# Mutating a nanobody against the chaperone NapD

The target is NapD from Zooshikella, a member of a chaperone family that assists the maturation of periplasmic nitrate reductase. The binder is a 117-residue nanobody, and both chains are numbered sequentially, not by an antibody scheme.

Target sequence: MPSCNADSLPHFSSIIIYCLPDKNKQVIPALQSQAGTEVYSTDGKGKIIALLESPDYSSLMSSLKTFSHLPFVISCQLVFHYAADNEVAHEFFEKSLH

Starting nanobody: QVQLQESGGGLVQPGGSLRLSCAASGFTPNIFQDRWYRQAPGEEREFVAFILVRSGRTNYADSVKGRFTISRDNGKNTLYLQMNSLKPEDTAVYFCVAFDALSPPSWGQGTQVTVSS

In silico complex, binder last:
Amino acid sequence: MPSCNADSLPHFSSIIIYCLPDKNKQVIPALQSQAGTEVYSTDGKGKIIALLESPDYSSLMSSLKTFSHLPFVISCQLVFHYAADNEVAHEFFEKSLH
Amino acid sequence: QVQLQESGGGLVQPGGSLRLSCAASGFTPNIFQDRWYRQAPGEEREFVAFILVRSGRTNYADSVKGRFTISRDNGKNTLYLQMNSLKPEDTAVYFCVAFDALSPPSWGQGTQVTVSS
């Protein structure tokens, strides 16, 4: 269970994972087994939206690398990254790890 | 585009209670987290609490722990903040914010809370 206080918030990130369309159902449990990862939605045809809760930026990048190397995954794209501070969320429109 | 409307602010004596509401309207398909922030005059905006929409898990700033409760009615798309044992240092404008998985966050316009004896 992640913990937060006024000086430290966990990072929340939204990620689009593209995988082989006919392997969509196999990729979902692989993502769900990753720490801090929630599969938020999918079109069932190779586009999966995941939410990642991480303690810091380094952990986020490690998770993205892991996702990109899962079987049947084509690419991972960070959409938004909400940093652990008391200010405005940070925004990324597109970032490929491949 | 989601629109947020706060209500429930006002003037209250120390030790009193208020319940803030934040009603979301418009298109809201991917909101995954709601938060309350507050800002006193001349101060930076500070985190108060968050709630995760699907799990209901909550988190609080240390300064409000045990006194404030965040909750959400998912059927009404309404966020609440129950504020008990209010202190003068809780005086601020309170803002709700909705975090969306696929769109930038949306902010309300704020509601004033004044705790004064």
């Amino acid at each position: 269970m992640p913990s937060c206080n006024a000086d430290s918030l966990p990072h929340f990130s939204s990620i689009i994972i593209y995988c082989l369309p006919d392997k969509n159902k196999q990729v979902i449990p692989a993502l769900q087994s990753q720490a801090g990862t929630e599969v938020y939605s999918t079109d069932g045809k190779g586009k999966i939206i995941a939410l990642l809760e991480s303690p810091d930026y380094s952990s986020l990048m490690s998770s993205l690398k892991t996702f990109s190397h899962l079987p049947f995954v084509i690419s991972c794209q960070l959409v938004f990254h909400y940093a652990a501070d008391n200010e405005v969320a940070h925004e990324f429109f597109e970032k490929s790890l491949h | 585009q989601v629109q947020l409307q706060e209500s429930g602010g006002g003037l209250v004596q120390p030790g009193g209670s208020l319940r803030l509401s934040c009603a979301a309207s418009g298109f809201t398909p991917n909101i995954f987290q709601d938060r309350w922030y507050r800002q006193a005059p001349g101060e930076e905006r500070e985190f108060v609490a968050f709630i995760l929409v699907r799990s209901g898990r909550t988190n609080y700033a240390d300064s409000v722990k045990g006194r404030f409760t965040i909750s959400r009615d998912n059927g009404k798309n309404t966020l609440y903040l129950q504020m008990n044992s209010l202190k003068p240092e809780d005086t601020a404008v309170y803002f709700c914010v909705a975090f969306d998985a696929l769109s930038p966050p949306s902010w309300g316009q704020g509601t004033q809370v004044t705790v004064s004896s």

The site is a sheet surface bearing NapD's Phe12, Ser14, Tyr40, Ile49, Leu51, Phe80 and Tyr82, along with the acidic Glu38 and Glu53 and neighbouring loops. All three CDRs of the nanobody reach it. Every structure here is computed, as is every judgement that a mutation strengthens, weakens or preserves binding. Mutations are always in the nanobody.

1. The Phe50→Met/Leu102→Asp candidate's predicted affinity falls sharply, and it cannot be placed reliably on the target. In the starting design, Phe50 of CDR2 rests on NapD's Pro10 and Phe12, and Leu102 of CDR3 on its Ile49. Losing a ring and putting a carboxylate beside isoleucine could each be costly, but the two cannot be separated here.

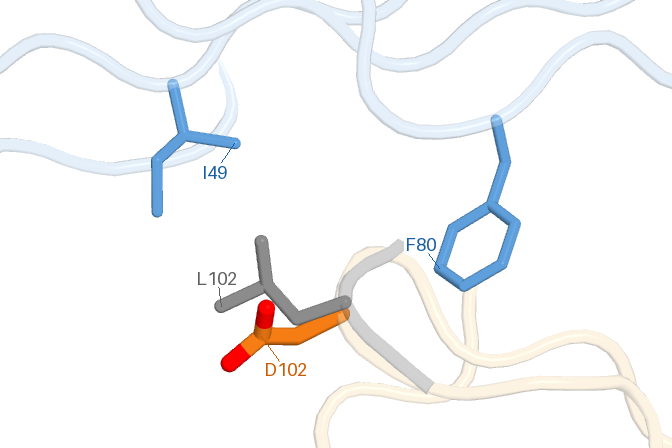
Leu102→Asp laid onto the earlier pose near NapD's Ile49 and Phe80, with the old side chain gray, the new one orange and target residues blue. Throughout, dashed lines are the polar contacts of just the one model drawn; the text counts only contacts that most of the models share.

2. When introduced into CDR1, Arg35→Trp impairs predicted binding. The arginine only grazes the target's Leu9 and Phe12, whereas the indole lies against its Ala84, and the nanobody's Phe32 loses contact with Phe12. The bulky ring may fit only at some expense to its neighbours.

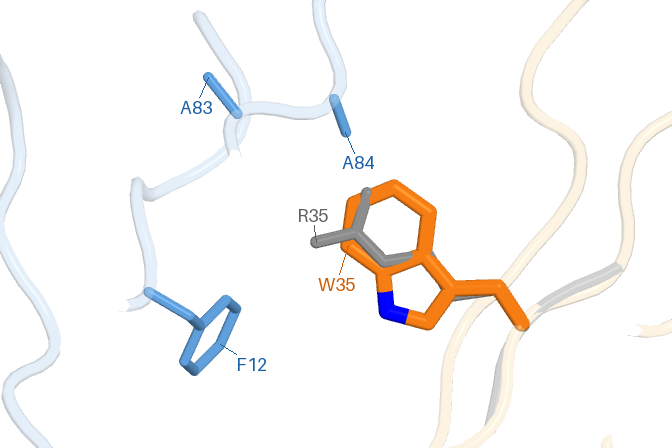
Arg35→Trp near NapD's Phe12, Ala83 and Ala84, with the old binder laid onto the new pose.

3. For Gln33→Leu/Asn59→Phe, the prediction is a steep decline from the running best, with no dependable binding mode. Gln33 of CDR1 had touched NapD's Phe12, while Asn59 of CDR2 had no steady partner. Both mutations replace an amide with a hydrophobe, and the contacts do not reveal which does the damage.

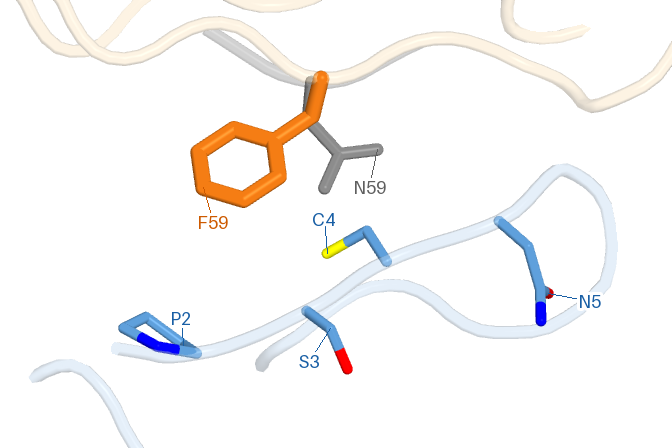
Asn59→Phe laid onto the earlier pose, beside NapD's Pro2, Ser3, Cys4 and Asn5.

4. The Phe50→Tyr change is about neutral for modelled binding. The ring still meets the target's Phe12, though it no longer engages Pro10. Keeping an aromatic here seems sufficient, and the hydroxyl finds no hydrogen bond to NapD. The starting design remains the running best.

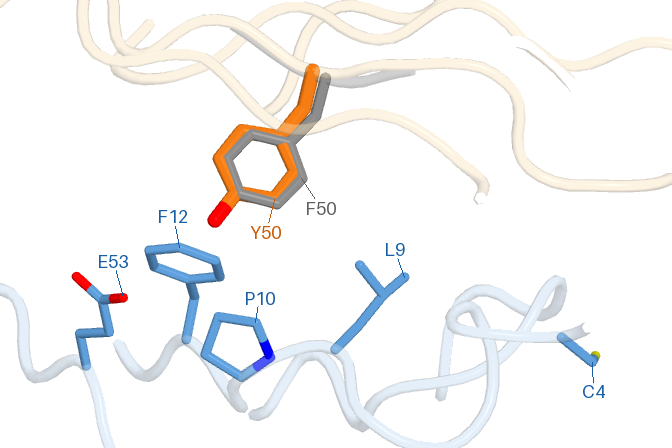
Phe50→Tyr with NapD's Leu9, Pro10, Phe12 and Glu53.

5. Phe32→Leu/Arg54→His/Phe99→Gln is worth a look, because it severely weakens predicted binding and leaves the complex unresolved. Phe32 had nestled among NapD's Phe12, Leu51 and Tyr82, and Phe99 of CDR3 had leaned on that same tyrosine. Arg54 of CDR2 had formed a salt bridge with the target's Glu38 while engaging both the backbone and the side chain of its Tyr40. With all three loops altered, no single mutation can be blamed.

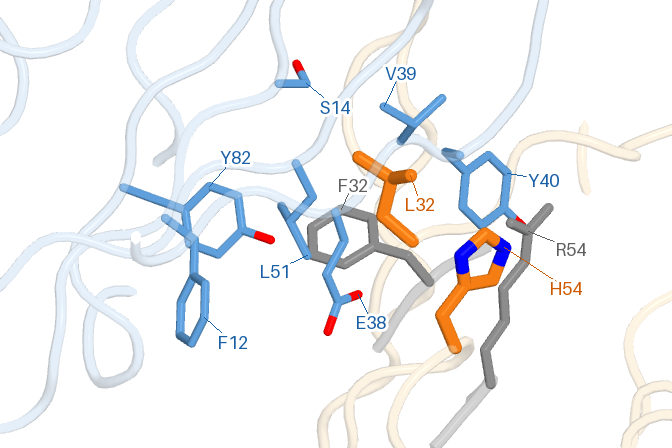
Phe32→Leu/Arg54→His with NapD's Phe12, Glu38, Tyr40, Leu51 and Tyr82.

6. The Arg54→Met candidate's computed affinity decreases. Methionine still lies against NapD's Glu38 and Tyr40, but it supplies neither the salt bridge nor the hydrogen bond to the Tyr40 backbone. This suggests that the guanidinium group matters beyond the space the side chain fills.

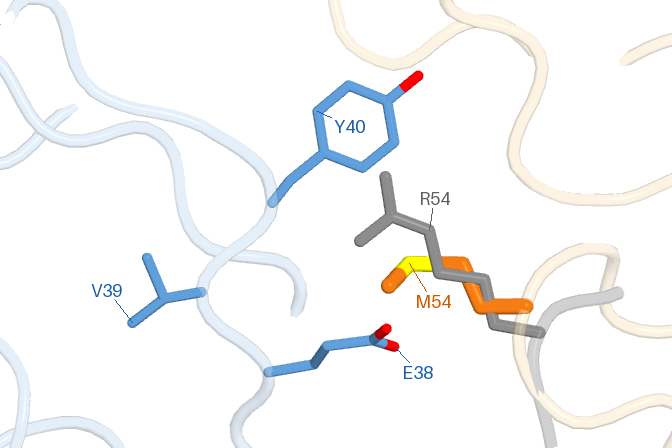
Arg54→Met beside NapD's Glu38, Val39 and Tyr40.

7. Introduced together, Arg54→Ile/Ser103→Ile impair predicted binding. Ile54 keeps only a nonpolar contact with the target's Tyr40, and that tyrosine also loses its backbone hydrogen bond from the nanobody's Asn30 and its contact with Ala101. Ile103 in CDR3, like the serine, merely brushes NapD's Phe80 and Tyr82. Given the methionine result, losing the arginine is the likelier cause.

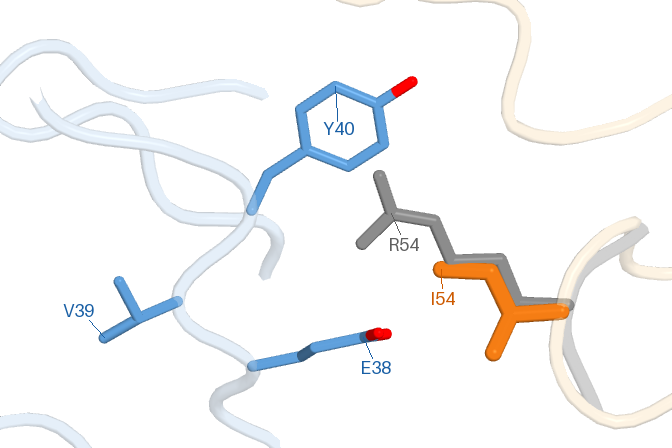
Arg54→Ile beside NapD's Glu38, Val39 and Tyr40.

8. For Arg57→Trp/Asn59→Tyr/Ala101→Ile, the model gives a large drop from the running best and no trustworthy pose. Tryptophan cannot replace the salt bridge from CDR2's Arg57 to NapD's Glu53, and position 59, previously without a steady contact, gains a ring. Ala101 of CDR3, which hydrogen-bonds through its backbone to the target's Ser14 and touches Tyr40, becomes β-branched. Any of these could contribute.

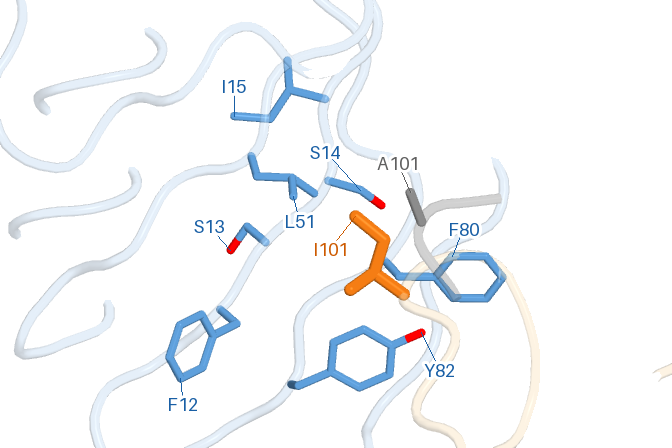
Ala101→Ile laid onto the earlier pose, near NapD's Phe12, Ser14, Leu51, Phe80 and Tyr82.

9. The Pro104→Gly/Pro105→Ser change helps predicted binding and becomes the running best. These CDR3 prolines had rested on NapD's Phe80 and Tyr82 respectively. Their replacements hardly reach those rings, and the nanobody's Phe32 loses the target's Phe12, so contacts do not explain the gain. Removing two consecutive prolines may let the loop settle with less strain.

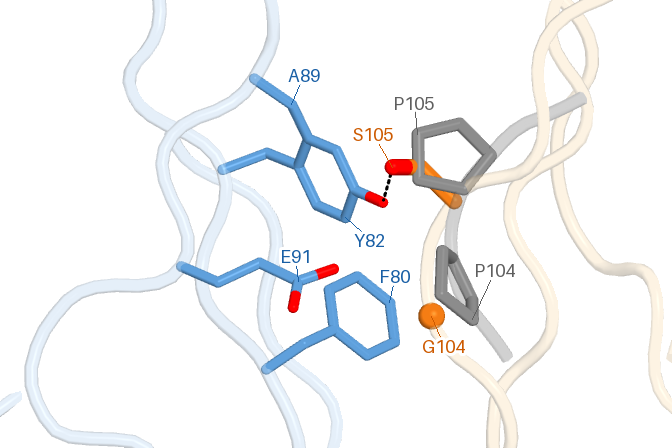
Pro104→Gly/Pro105→Ser with NapD's Phe80, Tyr82, Ala89 and Glu91.

10. Phe99→Leu deserves attention because it improves modelled binding, and it is carried forward. Leucine keeps the contact with NapD's Tyr82, while the nanobody's Phe32 regains Phe12. Two hydrogen bonds also appear, from Arg35 to the backbone of the target's Ala83 and from the Gly104 backbone to Tyr82. The smaller hydrophobe probably lets the surrounding residues seat more closely.

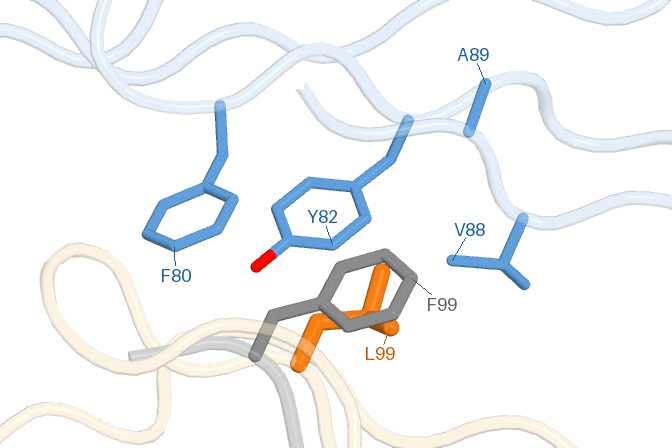
Phe99→Leu with NapD's Phe80, Tyr82, Val88 and Ala89.

11. The Leu102→Thr/Gly104→Arg candidate's expected affinity decreases greatly. Leu102 by now spans NapD's Ile16 and Ile49, and the shorter, more polar threonine reaches only Ile49. Arg104 touches the target's Glu91 but gives up the backbone hydrogen bond to Tyr82, and the bond from Arg35 to Ala83 goes too. Both mutations plausibly share the cost.

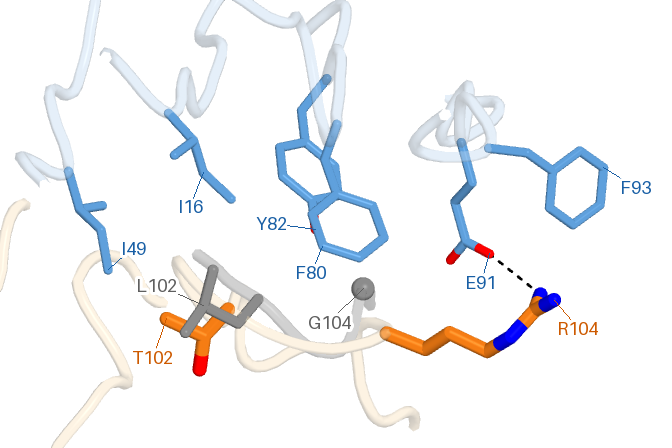
Leu102→Thr/Gly104→Arg with NapD's Ile16, Ile49, Phe80, Tyr82 and Glu91.

12. On its own, Ala101→Leu has little effect on predicted binding and is not kept. The backbone hydrogen bond to NapD's Ser14 persists, and the leucine now fits against Ser14, Tyr40, Ile49 and Leu51. However, the nanobody's Asn30 loses both its hydrogen bond and its packing with Tyr40, which may offset the better-filled patch.

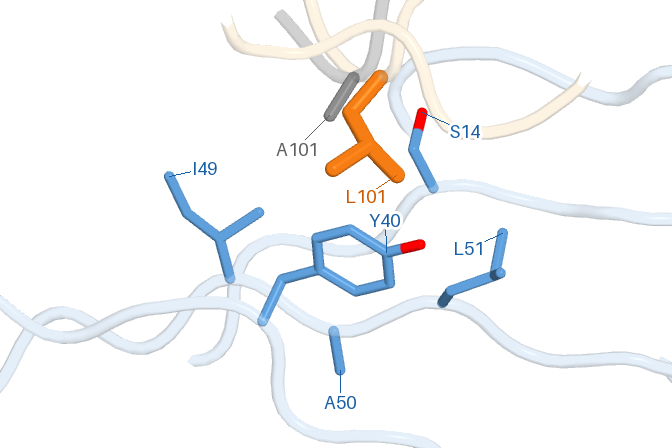
Ala101→Leu among NapD's Ser14, Tyr40, Ile49 and Leu51.

13. For Asp34→Met/Ala101→Leu/Ser103→Arg, the prediction is an improvement, making this the running best. Leu101 makes the same trade as before, gaining nonpolar contacts as Asn30 lets go of NapD's Tyr40. Position 34 in CDR1 has no steady target contact as either residue, and Arg103 only skims the target's Phe80, as the serine did. The leucine alone was neutral, so the gain seems to need at least one of its companions, for reasons the contacts do not show.

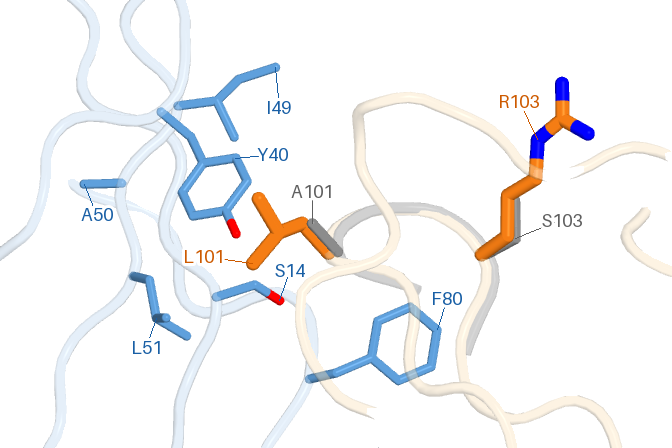
Ala101→Leu/Ser103→Arg with NapD's Ser14, Tyr40, Ile49, Leu51 and Phe80.

14. The Leu101→Gln change badly hurts computed binding, and no convincing complex emerges. Glutamine is similar in size to leucine but would bring an amide into the largely nonpolar patch of NapD's Tyr40, Ile49 and Leu51. Since both alanine and leucine are tolerated, burying a polar group is the probable penalty.

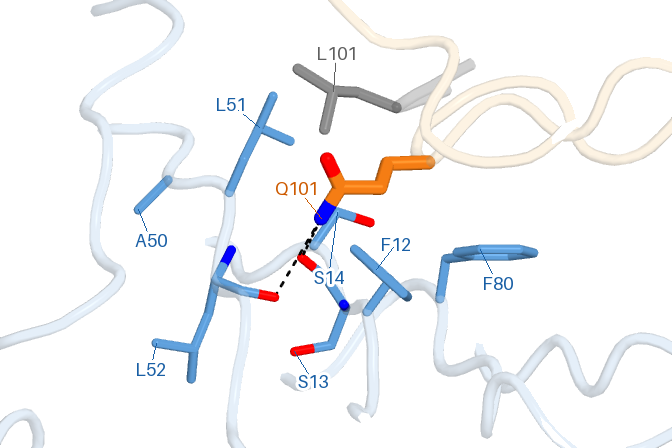
Leu101→Gln with NapD's Phe12, Ser14, Leu51 and Phe80.

15. The reversion Arg103→Ser is informative because it leaves predicted binding about where it was. Either side chain just grazes the target's Phe80, and the nanobody's Asn59 picks up a contact with Leu9. Arg103 stays in the running best but looks dispensable. That points to Met34, perhaps together with Leu101, as the source of the gain in candidate 13, possibly by shaping the nanobody itself.

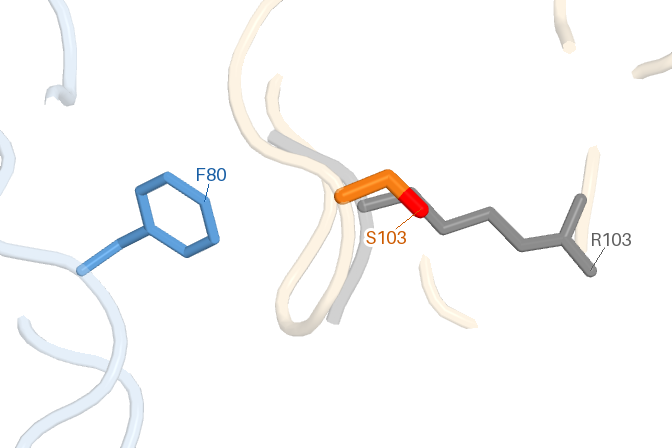
Arg103→Ser beside NapD's Phe80.

16. The Gly104→Asp candidate's modelled affinity decreases. In the running best, the glycine lightly touches NapD's Phe80 and Tyr82. Aspartate retains only the glancing contact with Phe80, and the framework's Phe47 loses the target's Ala84. Every favourable candidate has glycine here, so the loop may need its flexibility or lack of bulk.

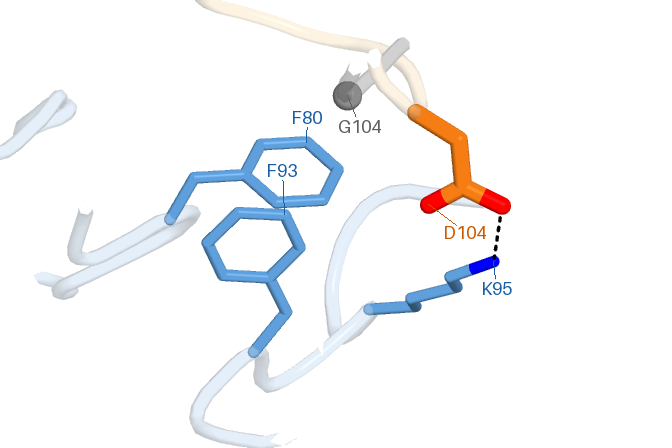
Gly104→Asp near NapD's Phe80, Phe93 and Lys95, with the old binder laid onto the new pose.

17. Introducing Gln33→Leu/Asp100→Glu/Leu101→Ile strongly impairs predicted binding. Leu33 still meets NapD's Phe12, but Glu100 loses the backbone hydrogen bond that Asp100 made to Tyr82, and Ile101 keeps the other contacts of the leucine while missing Ile49. The nanobody's Arg35 switches from the target's Ala83 to Tyr82, and Leu102 gains Val79, while Phe32 releases Tyr82 and Phe47 releases Ala84. The interface appears to shift unfavourably, though no one mutation is isolated.

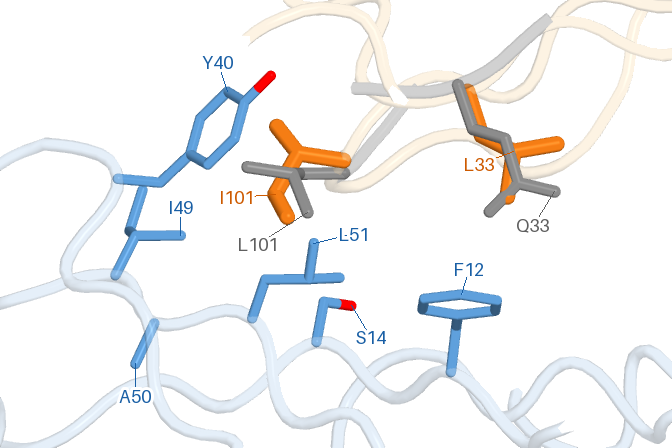
Gln33→Leu/Leu101→Ile with NapD's Phe12, Ser14, Tyr40, Ile49 and Leu51.

The best design overall is candidate 13, which carries Asp34→Met/Phe99→Leu/Ala101→Leu/Ser103→Arg/Pro104→Gly/Pro105→Ser. It is predicted to bind far better than the starting nanobody, with a confidently modelled interface.

Final nanobody: QVQLQESGGGLVQPGGSLRLSCAASGFTPNIFQMRWYRQAPGEEREFVAFILVRSGRTNYADSVKGRFTISRDNGKNTLYLQMNSLKPEDTAVYFCVALDLLRGSSWGQGTQVTVSS

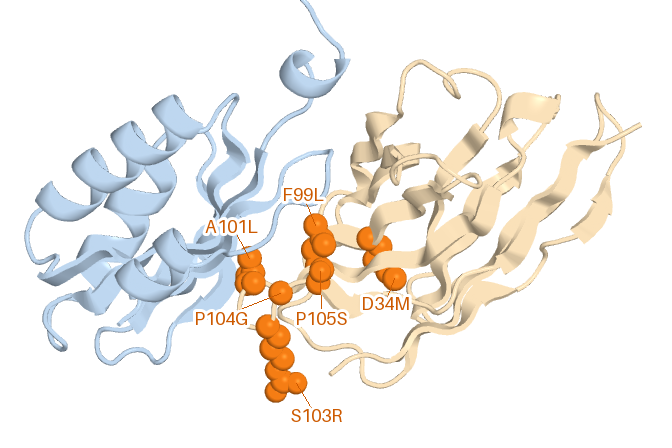
The whole final complex, with NapD pale blue, the nanobody pale orange and the side chains that differ from the start as orange spheres.

Against NapD, the predictions favour a nonpolar centre with polar anchors around it. The nanobody's Phe32 and an aromatic at 50, helped by Gln33 and Leu52, cover the target's Phe12. Leucines at 99, 101 and 102 serve, respectively, NapD's Tyr82, its Tyr40/Ile49/Leu51 patch and its Ile16/Ile49 pair. Arginine is preferred at 54 for the target's Glu38 and Tyr40, while Arg57 pairs with Glu53, although it was never changed alone. Backbone hydrogen bonds tie binder positions 100 and 101 to NapD's Tyr82 and Ser14, and Arg35 and the framework's Tyr37 hold the backbone of its Ala83 and Ala84.

The models also favour Gly104 with Ser105 over the two prolines, and probably methionine at 34, whereas position 103 accepts serine or arginine. They argue against glutamine at 101, aspartate at 104, tryptophan at 35 and a hydrophobe in place of Arg54. Polar residues at 102, arginine at 104, leucine at 33, aromatics at 59 and isoleucine at 101 are also suspect, but each was tried only alongside other mutations.